Scientist: The target is a JAB domain-containing protein from the TACK group.

Target sequence: MKIYFCENVLYSLLSYARDMHPREIFLLLRGKRFRDGFLIYEFLFPPLTTLGKGFVSFNPSMIPIDLTIIGSLHSHPSGILEPSVEDYSGMYGVIMVIIAYPYNGVDCIAVFDKDGRHVHFEVVESSKC

Starting minibinder: NRLERAEAQVERRAREQPELAEYFDIMREILRKYNGRIDDEQFDADLKKHLPPDSYEFPMMKALFRLIMSSLQ

Predicted starting complex, target first:
Amino acid sequence: MKIYFCENVLYSLLSYARDMHPREIFLLLRGKRFRDGFLIYEFLFPPLTTLGKGFVSFNPSMIPIDLTIIGSLHSHPSGILEPSVEDYSGMYGVIMVIIAYPYNGVDCIAVFDKDGRHVHFEVVESSKC
Amino acid sequence: NRLERAEAQVERRAREQPELAEYFDIMREILRKYNGRIDDEQFDADLKKHLPPDSYEFPMMKALFRLIMSSLQ
Repeated sequence: MKIYFCENVLYSLLSYARDMHPREIFLLLRGKRFRDGFLIYEFLFPPLTTLGKGFVSFNPSMIPIDLTIIGSLHSHPSGILEPSVEDYSGMYGVIMVIIAYPYNGVDCIAVFDKDGRHVHFEVVESSKC
Repeated sequence: NRLERAEAQVERRAREQPELAEYFDIMREILRKYNGRIDDEQFDADLKKHLPPDSYEFPMMKALFRLIMSSLQ
């Protein structure tokens, strides 16, 4: 399985992570079948109320069943491109994408499957998305 | 027709996440002001008139803007 990122989506995600740093981001990724894998062409925000009212976690039951949501993305302000133990307990879909400080290019991005193996990815020009 | 395409993207997303309706209303207002032809710097400046720059939602709105505008190409 290969992963492809629409360039425009990837730039938006990197910029968002930079704007939020040092706060972590967490997003859902929308994808479709493409060549020998999936193309990630959109992201969704989880519910905004993660603080203040006594809940702090993503709740999957608040998202409609949607087969186009293939995975999640979160950021590591530490700069570490490896999943933590806690990351696996919260994994959604078939891939987990980590982006890490300084959020400035593909060297700051890693993709993992449910078994914790690295997944190869490529960037696709926005015109092909 | 650029404004119409941008508004269609905003409307689709607003239907998916109705809890964000207030923020999609702000997005539409700004897009209409510039007839859908607005860059990141202009969006940032106009967004500051609606939201504090240090709010949790400010960077979220910038990310949504970038995603919507890039989808029009």

All structures and effects on binding here are computed, not measured.

What does A63R+L64I+S70N, in the binder's helix 4, do?

Colleague: It is predicted to destabilize the complex greatly. Originally, A63 rests against target Y16, L64 against target F45, and S70 hydrogen-bonds to target N8. The variant has no reliable placement, and no single edit can be blamed.

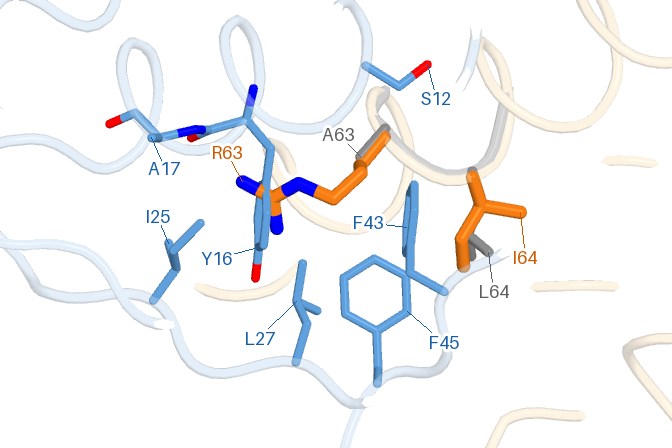
Binder edits A63R and L64I laid onto the earlier pose near target Y16, F43 and F45, with old side chains gray, new ones orange and target residues blue. Here and below, any dashes link polar atoms that lie close in one sampled model; some don't hold up in repeat predictions, and the text doesn't count them.

Scientist: What about R13L, in helix 1?

Colleague: The calculation favors it, so it enters the working design. Arginine formed a salt bridge with target E42, whereas leucine only grazes target E42 and L44. Elsewhere, binder E19 and L67 gain contacts with target P47 and E42, respectively, while binder R66 leaves target S15. The benefit may come from this repacking.

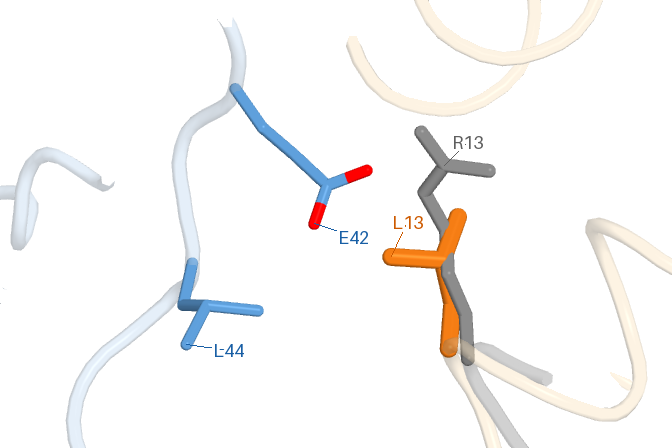
Binder edit R13L beside target E42 and L44.

Scientist: And E16I, further along that helix?

Colleague: That variant is expected to be a weaker binder. Glutamate pairs with target R30, despite lying near the target's acidic E42 and D66. Isoleucine touches target L44 instead, which apparently does not repay the lost salt bridge.

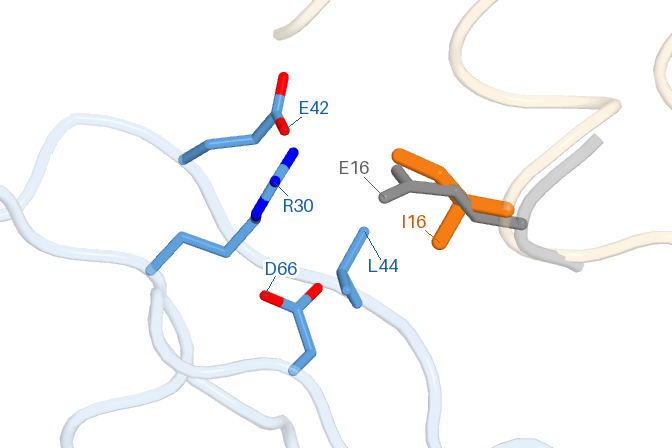
Binder edit E16I among target R30, E42, L44 and D66.

Scientist: How does M60V, in helix 4, fare?

Colleague: It is disfavored by the calculation. Methionine lies against target F45, and valine touches both that ring and target Y16. The contacts alone don't explain the loss, though a short, branched side chain may fit less comfortably than a flexible one.

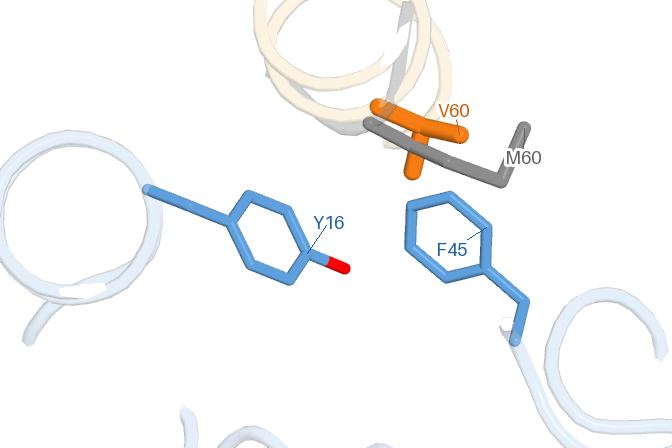
Binder edit M60V with target Y16 and F45.

Scientist: What happens with R12V+Y23W+K62N, across helices 1, 2 and 4?

Colleague: A much weaker binder is expected, with no trustworthy pose. The edits remove salt bridges from R12 to target E42 and from K62 to target D19, and enlarge binder Y23, which had no consistent contact. Lost charge pairing is plausible, but the effects aren't separated.

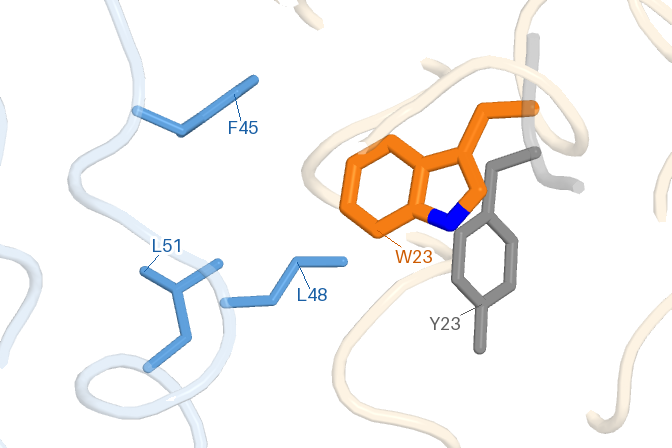
Binder edit Y23W near target F45, L48 and L51.

Scientist: And L67R, in helix 4?

Colleague: The calculation strongly disfavors it. Leucine sits against target E42 and F43. Arginine keeps those contacts, reaches target V9, hydrogen-bonds to the target's Y41 backbone and forms a salt bridge with E42. Partly burying a charge may cost more than those bonds return.

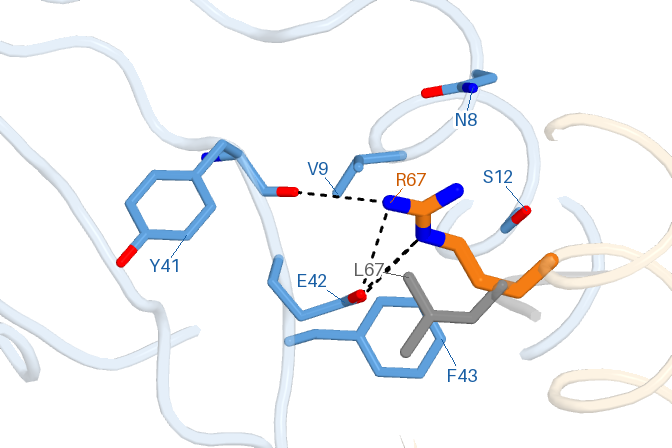
Binder edit L67R among target V9, Y41, E42 and F43.

Scientist: What does L64I do alone?

Colleague: It is predicted to destabilize the complex. Both isomers contact target F45, so the difference may be shape: isoleucine branches closer to the backbone and suits a helix somewhat less well.

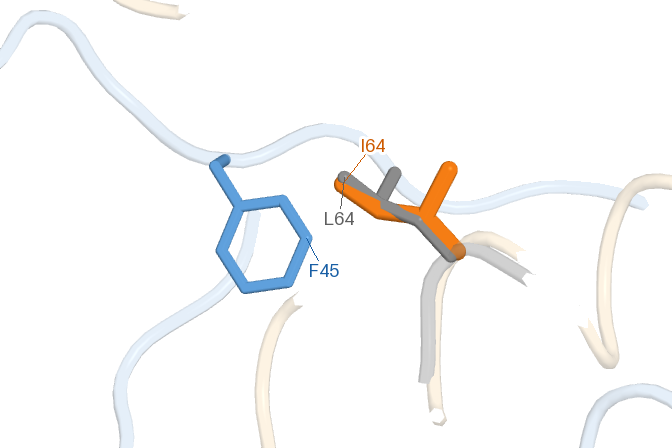
Binder edit L64I beside target F45.

Scientist: How about Q17W+M60W+A63M?

Colleague: This is heavily disfavored by the calculation, and its pose is uncertain. In the working design, loop residue Q17 touches target L44 and hydrogen-bonds to the target's F45 backbone. Binder M60 meets F45, and A63 meets target Y16 and F43. Enlarging all three may overcrowd the interface.

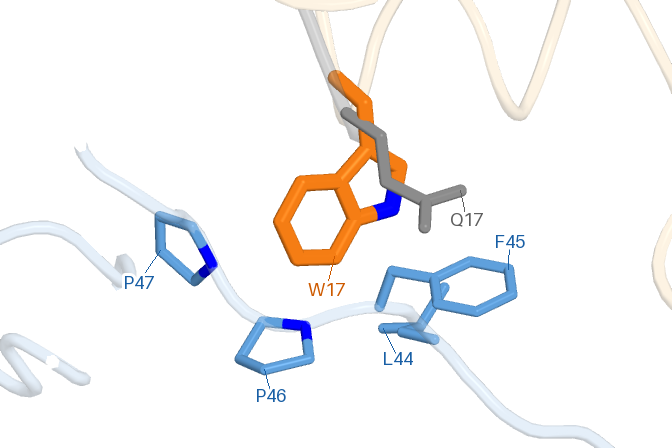
Binder edit Q17W laid onto the earlier pose near target L44, F45, P46 and P47.

Scientist: What comes of E16T+E57Y+P59Q?

Colleague: The prediction is a far less stable complex. T16 replaces the salt bridge to target R30 with a hydrogen bond. In helix 4, E57 only brushed target L51 and G52, while Y57 leans on target L48. Q59 keeps target D19 and M20 but loses proline's contact with target Y16. Either loss could matter.

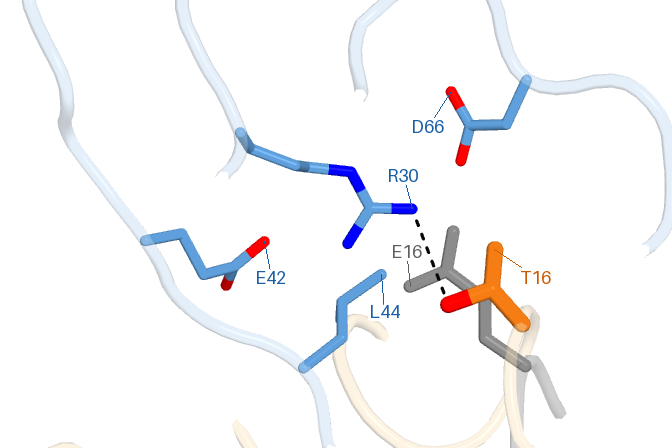
Binder edit E16T with target R30, E42, L44 and D66.

Scientist: And R12Y by itself?

Colleague: It is expected to bind far more weakly, and cannot be placed with confidence. Tyrosine cannot replace arginine's salt bridge to target E42, which seems valuable despite the target's positive R30 nearby.

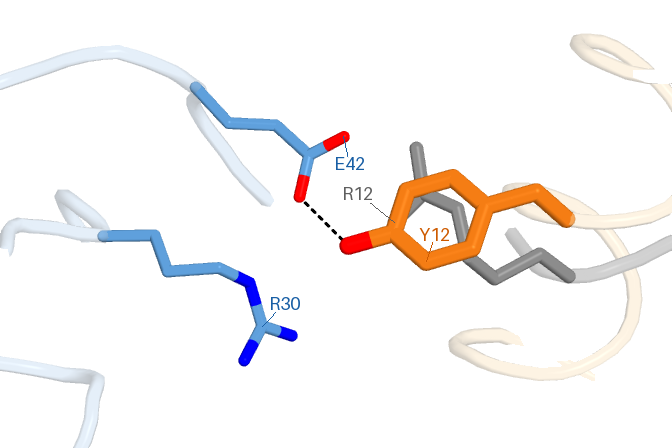
Binder edit R12Y near target R30 and E42.

Scientist: What about Q17I+E19L+R66H?

Colleague: Together they are predicted to destabilize the complex sharply. I17 touches target F45 but loses the hydrogen bond to its backbone. In helix 2, L19 contacts target L51 instead of P47. H66 stays against target S12 without the salt bridge to target D19. Their individual shares are unresolved.

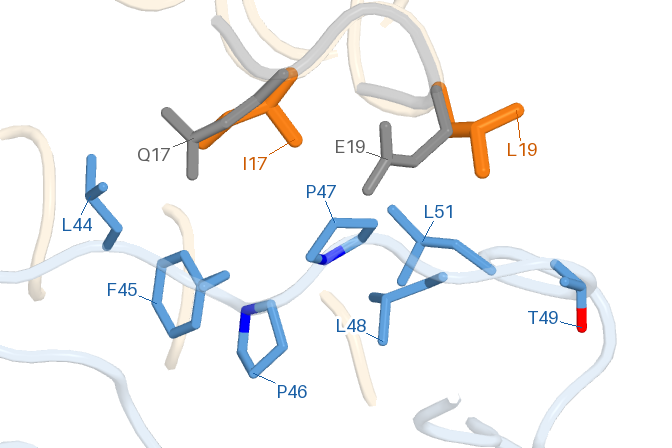
Binder edits E19L and Q17I near target L44, F45, P47 and L51.

Scientist: How does R66K, in helix 4, compare?

Colleague: Predicted stability is essentially unchanged, and the working design keeps arginine. Lysine still touches target S12 but drops the salt bridge to target D19, suggesting that this pairing contributes little.

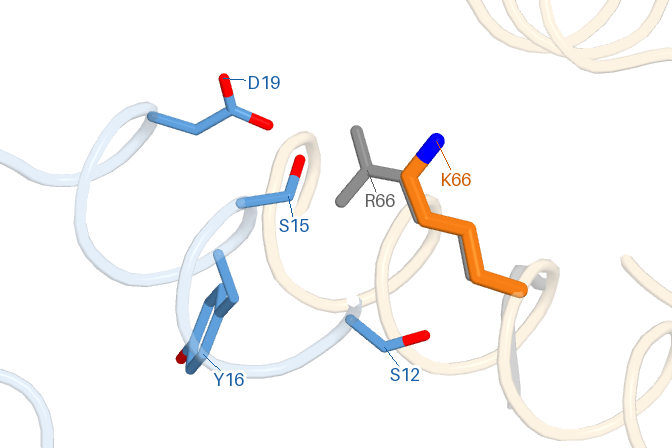
Binder edit R66K with target S12, S15, Y16 and D19.

Scientist: And A63L, one helical turn earlier?

Colleague: The calculation is about neutral, so alanine stays. Leucine extends alanine's contacts with target Y16 and F43 to target S12, L13 and F45, while binder E19 loses target P47. There seems to be room here, but no net reward for filling it.

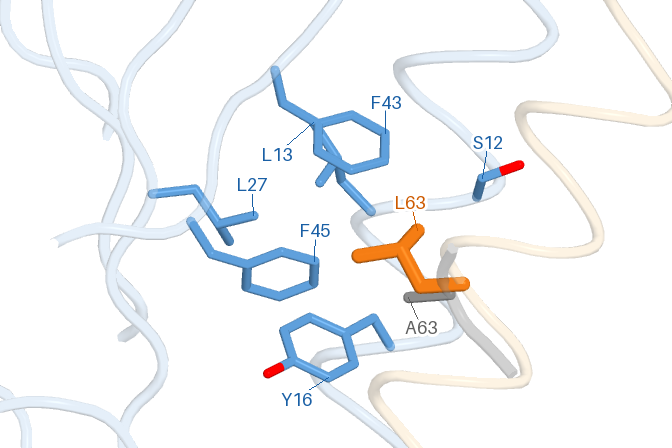
Binder edit A63L among target S12, L13, Y16, F43 and F45.

Scientist: What does Q17R do in the loop?

Colleague: Weaker binding is expected. Arginine retains the hydrogen bond to the target's F45 backbone but rests on F45 rather than target L44, and binder E19 loses target P47. Glutamine's size may suit this spot better.

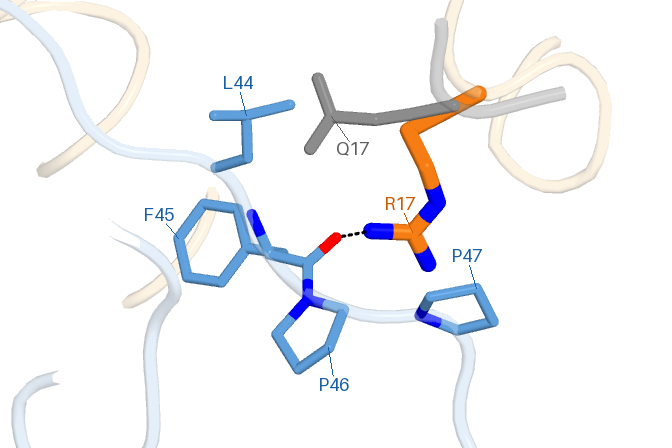
Binder edit Q17R beside target L44, F45, P46 and P47.

Scientist: What about R66S?

Colleague: It is predicted to stabilize the complex and joins the working design. Serine gives up the salt bridge to target D19 and hydrogen-bonds to target S12, which arginine simply lay against. Since lysine lost the same bridge without benefit, the new bond or smaller size may explain the gain.

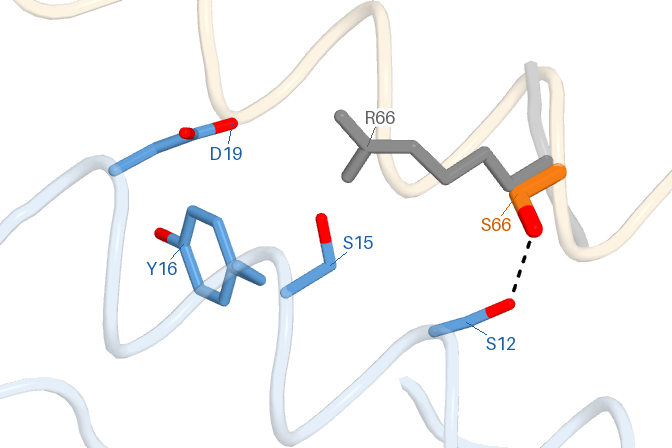
Binder edit R66S with target S12, S15, Y16 and D19.

Scientist: And P59V, early in helix 4?

Colleague: The calculation disfavors it severely. Proline nestles against target Y16, D19 and M20, whereas the valine variant yields no dependable pose. The compact ring may supply both a close fit and the local backbone shape.

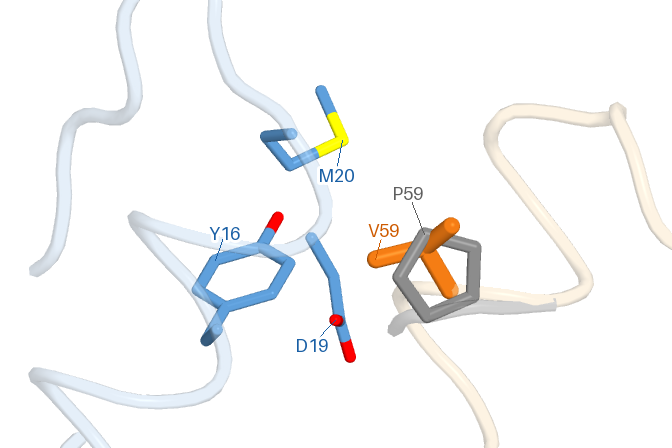
Binder edit P59V near target Y16, D19 and M20.

Scientist: How does R12N fare?

Colleague: It is expected to be a much weaker binder. The salt bridge to target E42 disappears, and asparagine finds no lasting contact. As with tyrosine, this points to a need for a long, positive side chain.

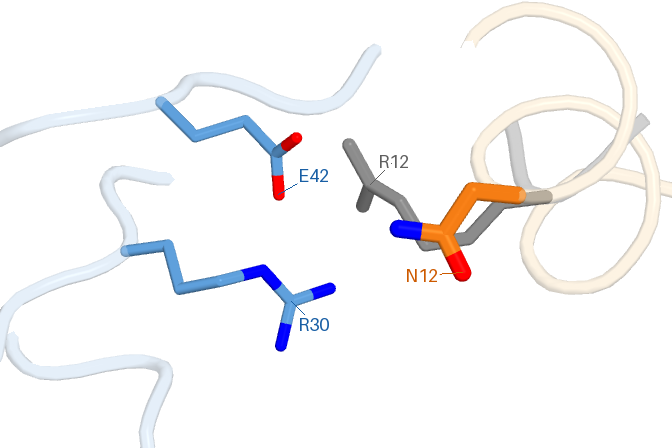
Binder edit R12N near target R30 and E42.

Scientist: What happens with V10A+E19D+M60Q?

Colleague: The calculation favors the combination, which becomes the working design. Binder position 10, in helix 1, has no persistent target contact either way, and binder D19 touches target P47 as glutamate did. Q60 keeps target F45 and adds target Y16. Binder L64 also gains target F43, and S70 hydrogen-bonds to target N8, while P59 loses target D19. No edit can be credited alone.

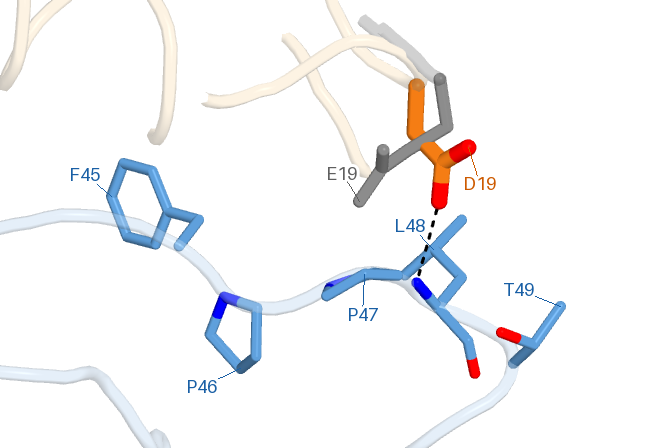
Binder edit E19D near target F45, P46, P47 and L48.

Scientist: And Q60W?

Colleague: A large destabilization is predicted. Tryptophan keeps target Y16 and F45, hydrogen-bonds to Y16 and reaches target M20 and L51. However, the pose shifts, and binder L13 loses target E42. The bulky ring may displace the binder from a better overall fit.

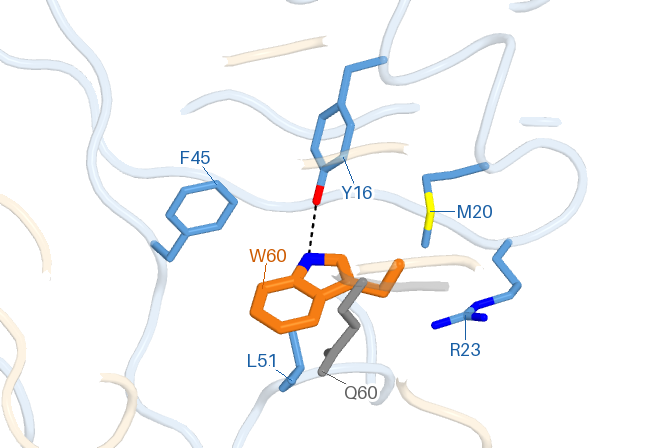
Binder edit Q60W, with the old binder laid onto the new pose, near target Y16, M20, F45 and L51.

Scientist: Which design is best overall?

Colleague: The one carrying V10A+R13L+E19D+M60Q+R66S. It is expected to be a far stronger binder than the start, and its interface is modelled with confidence.

Final sequence: NRLERAEAQAERLAREQPDLAEYFDIMREILRKYNGRIDDEQFDADLKKHLPPDSYEFPQMKALFSLIMSSLQ

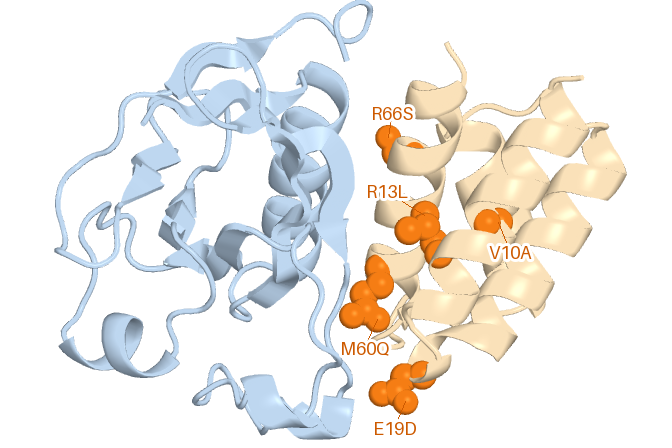
The final complex, with the target pale blue, the binder pale orange and side chains that differ from the start as orange spheres.

Scientist: So what does this target want from a binder?

Colleague: The predictions favor helix 4 fitting closely over target Y16, M20, F43 and F45. On the binder, that means proline at 59, a flexible, unbranched glutamine or methionine at 60, alanine or leucine at 63, and leucines at 64 and 67.

Around that patch, they favor binder R12 paired with target E42, E16 with target R30, and Q17 bonded to the target's F45 backbone. Leucine at binder position 13 and serine at 66, bonding to target S12, are both preferred to arginine. Binder K62 and S70 retain bonds to target D19 and N8, though neither is edited alone.

The predictions argue against neutral replacements at binder positions 12 and 16, arginine at 17 or 67, valine at 59 or 60, isoleucine at 64 and tryptophan at 60, even where the new side chain makes more contacts.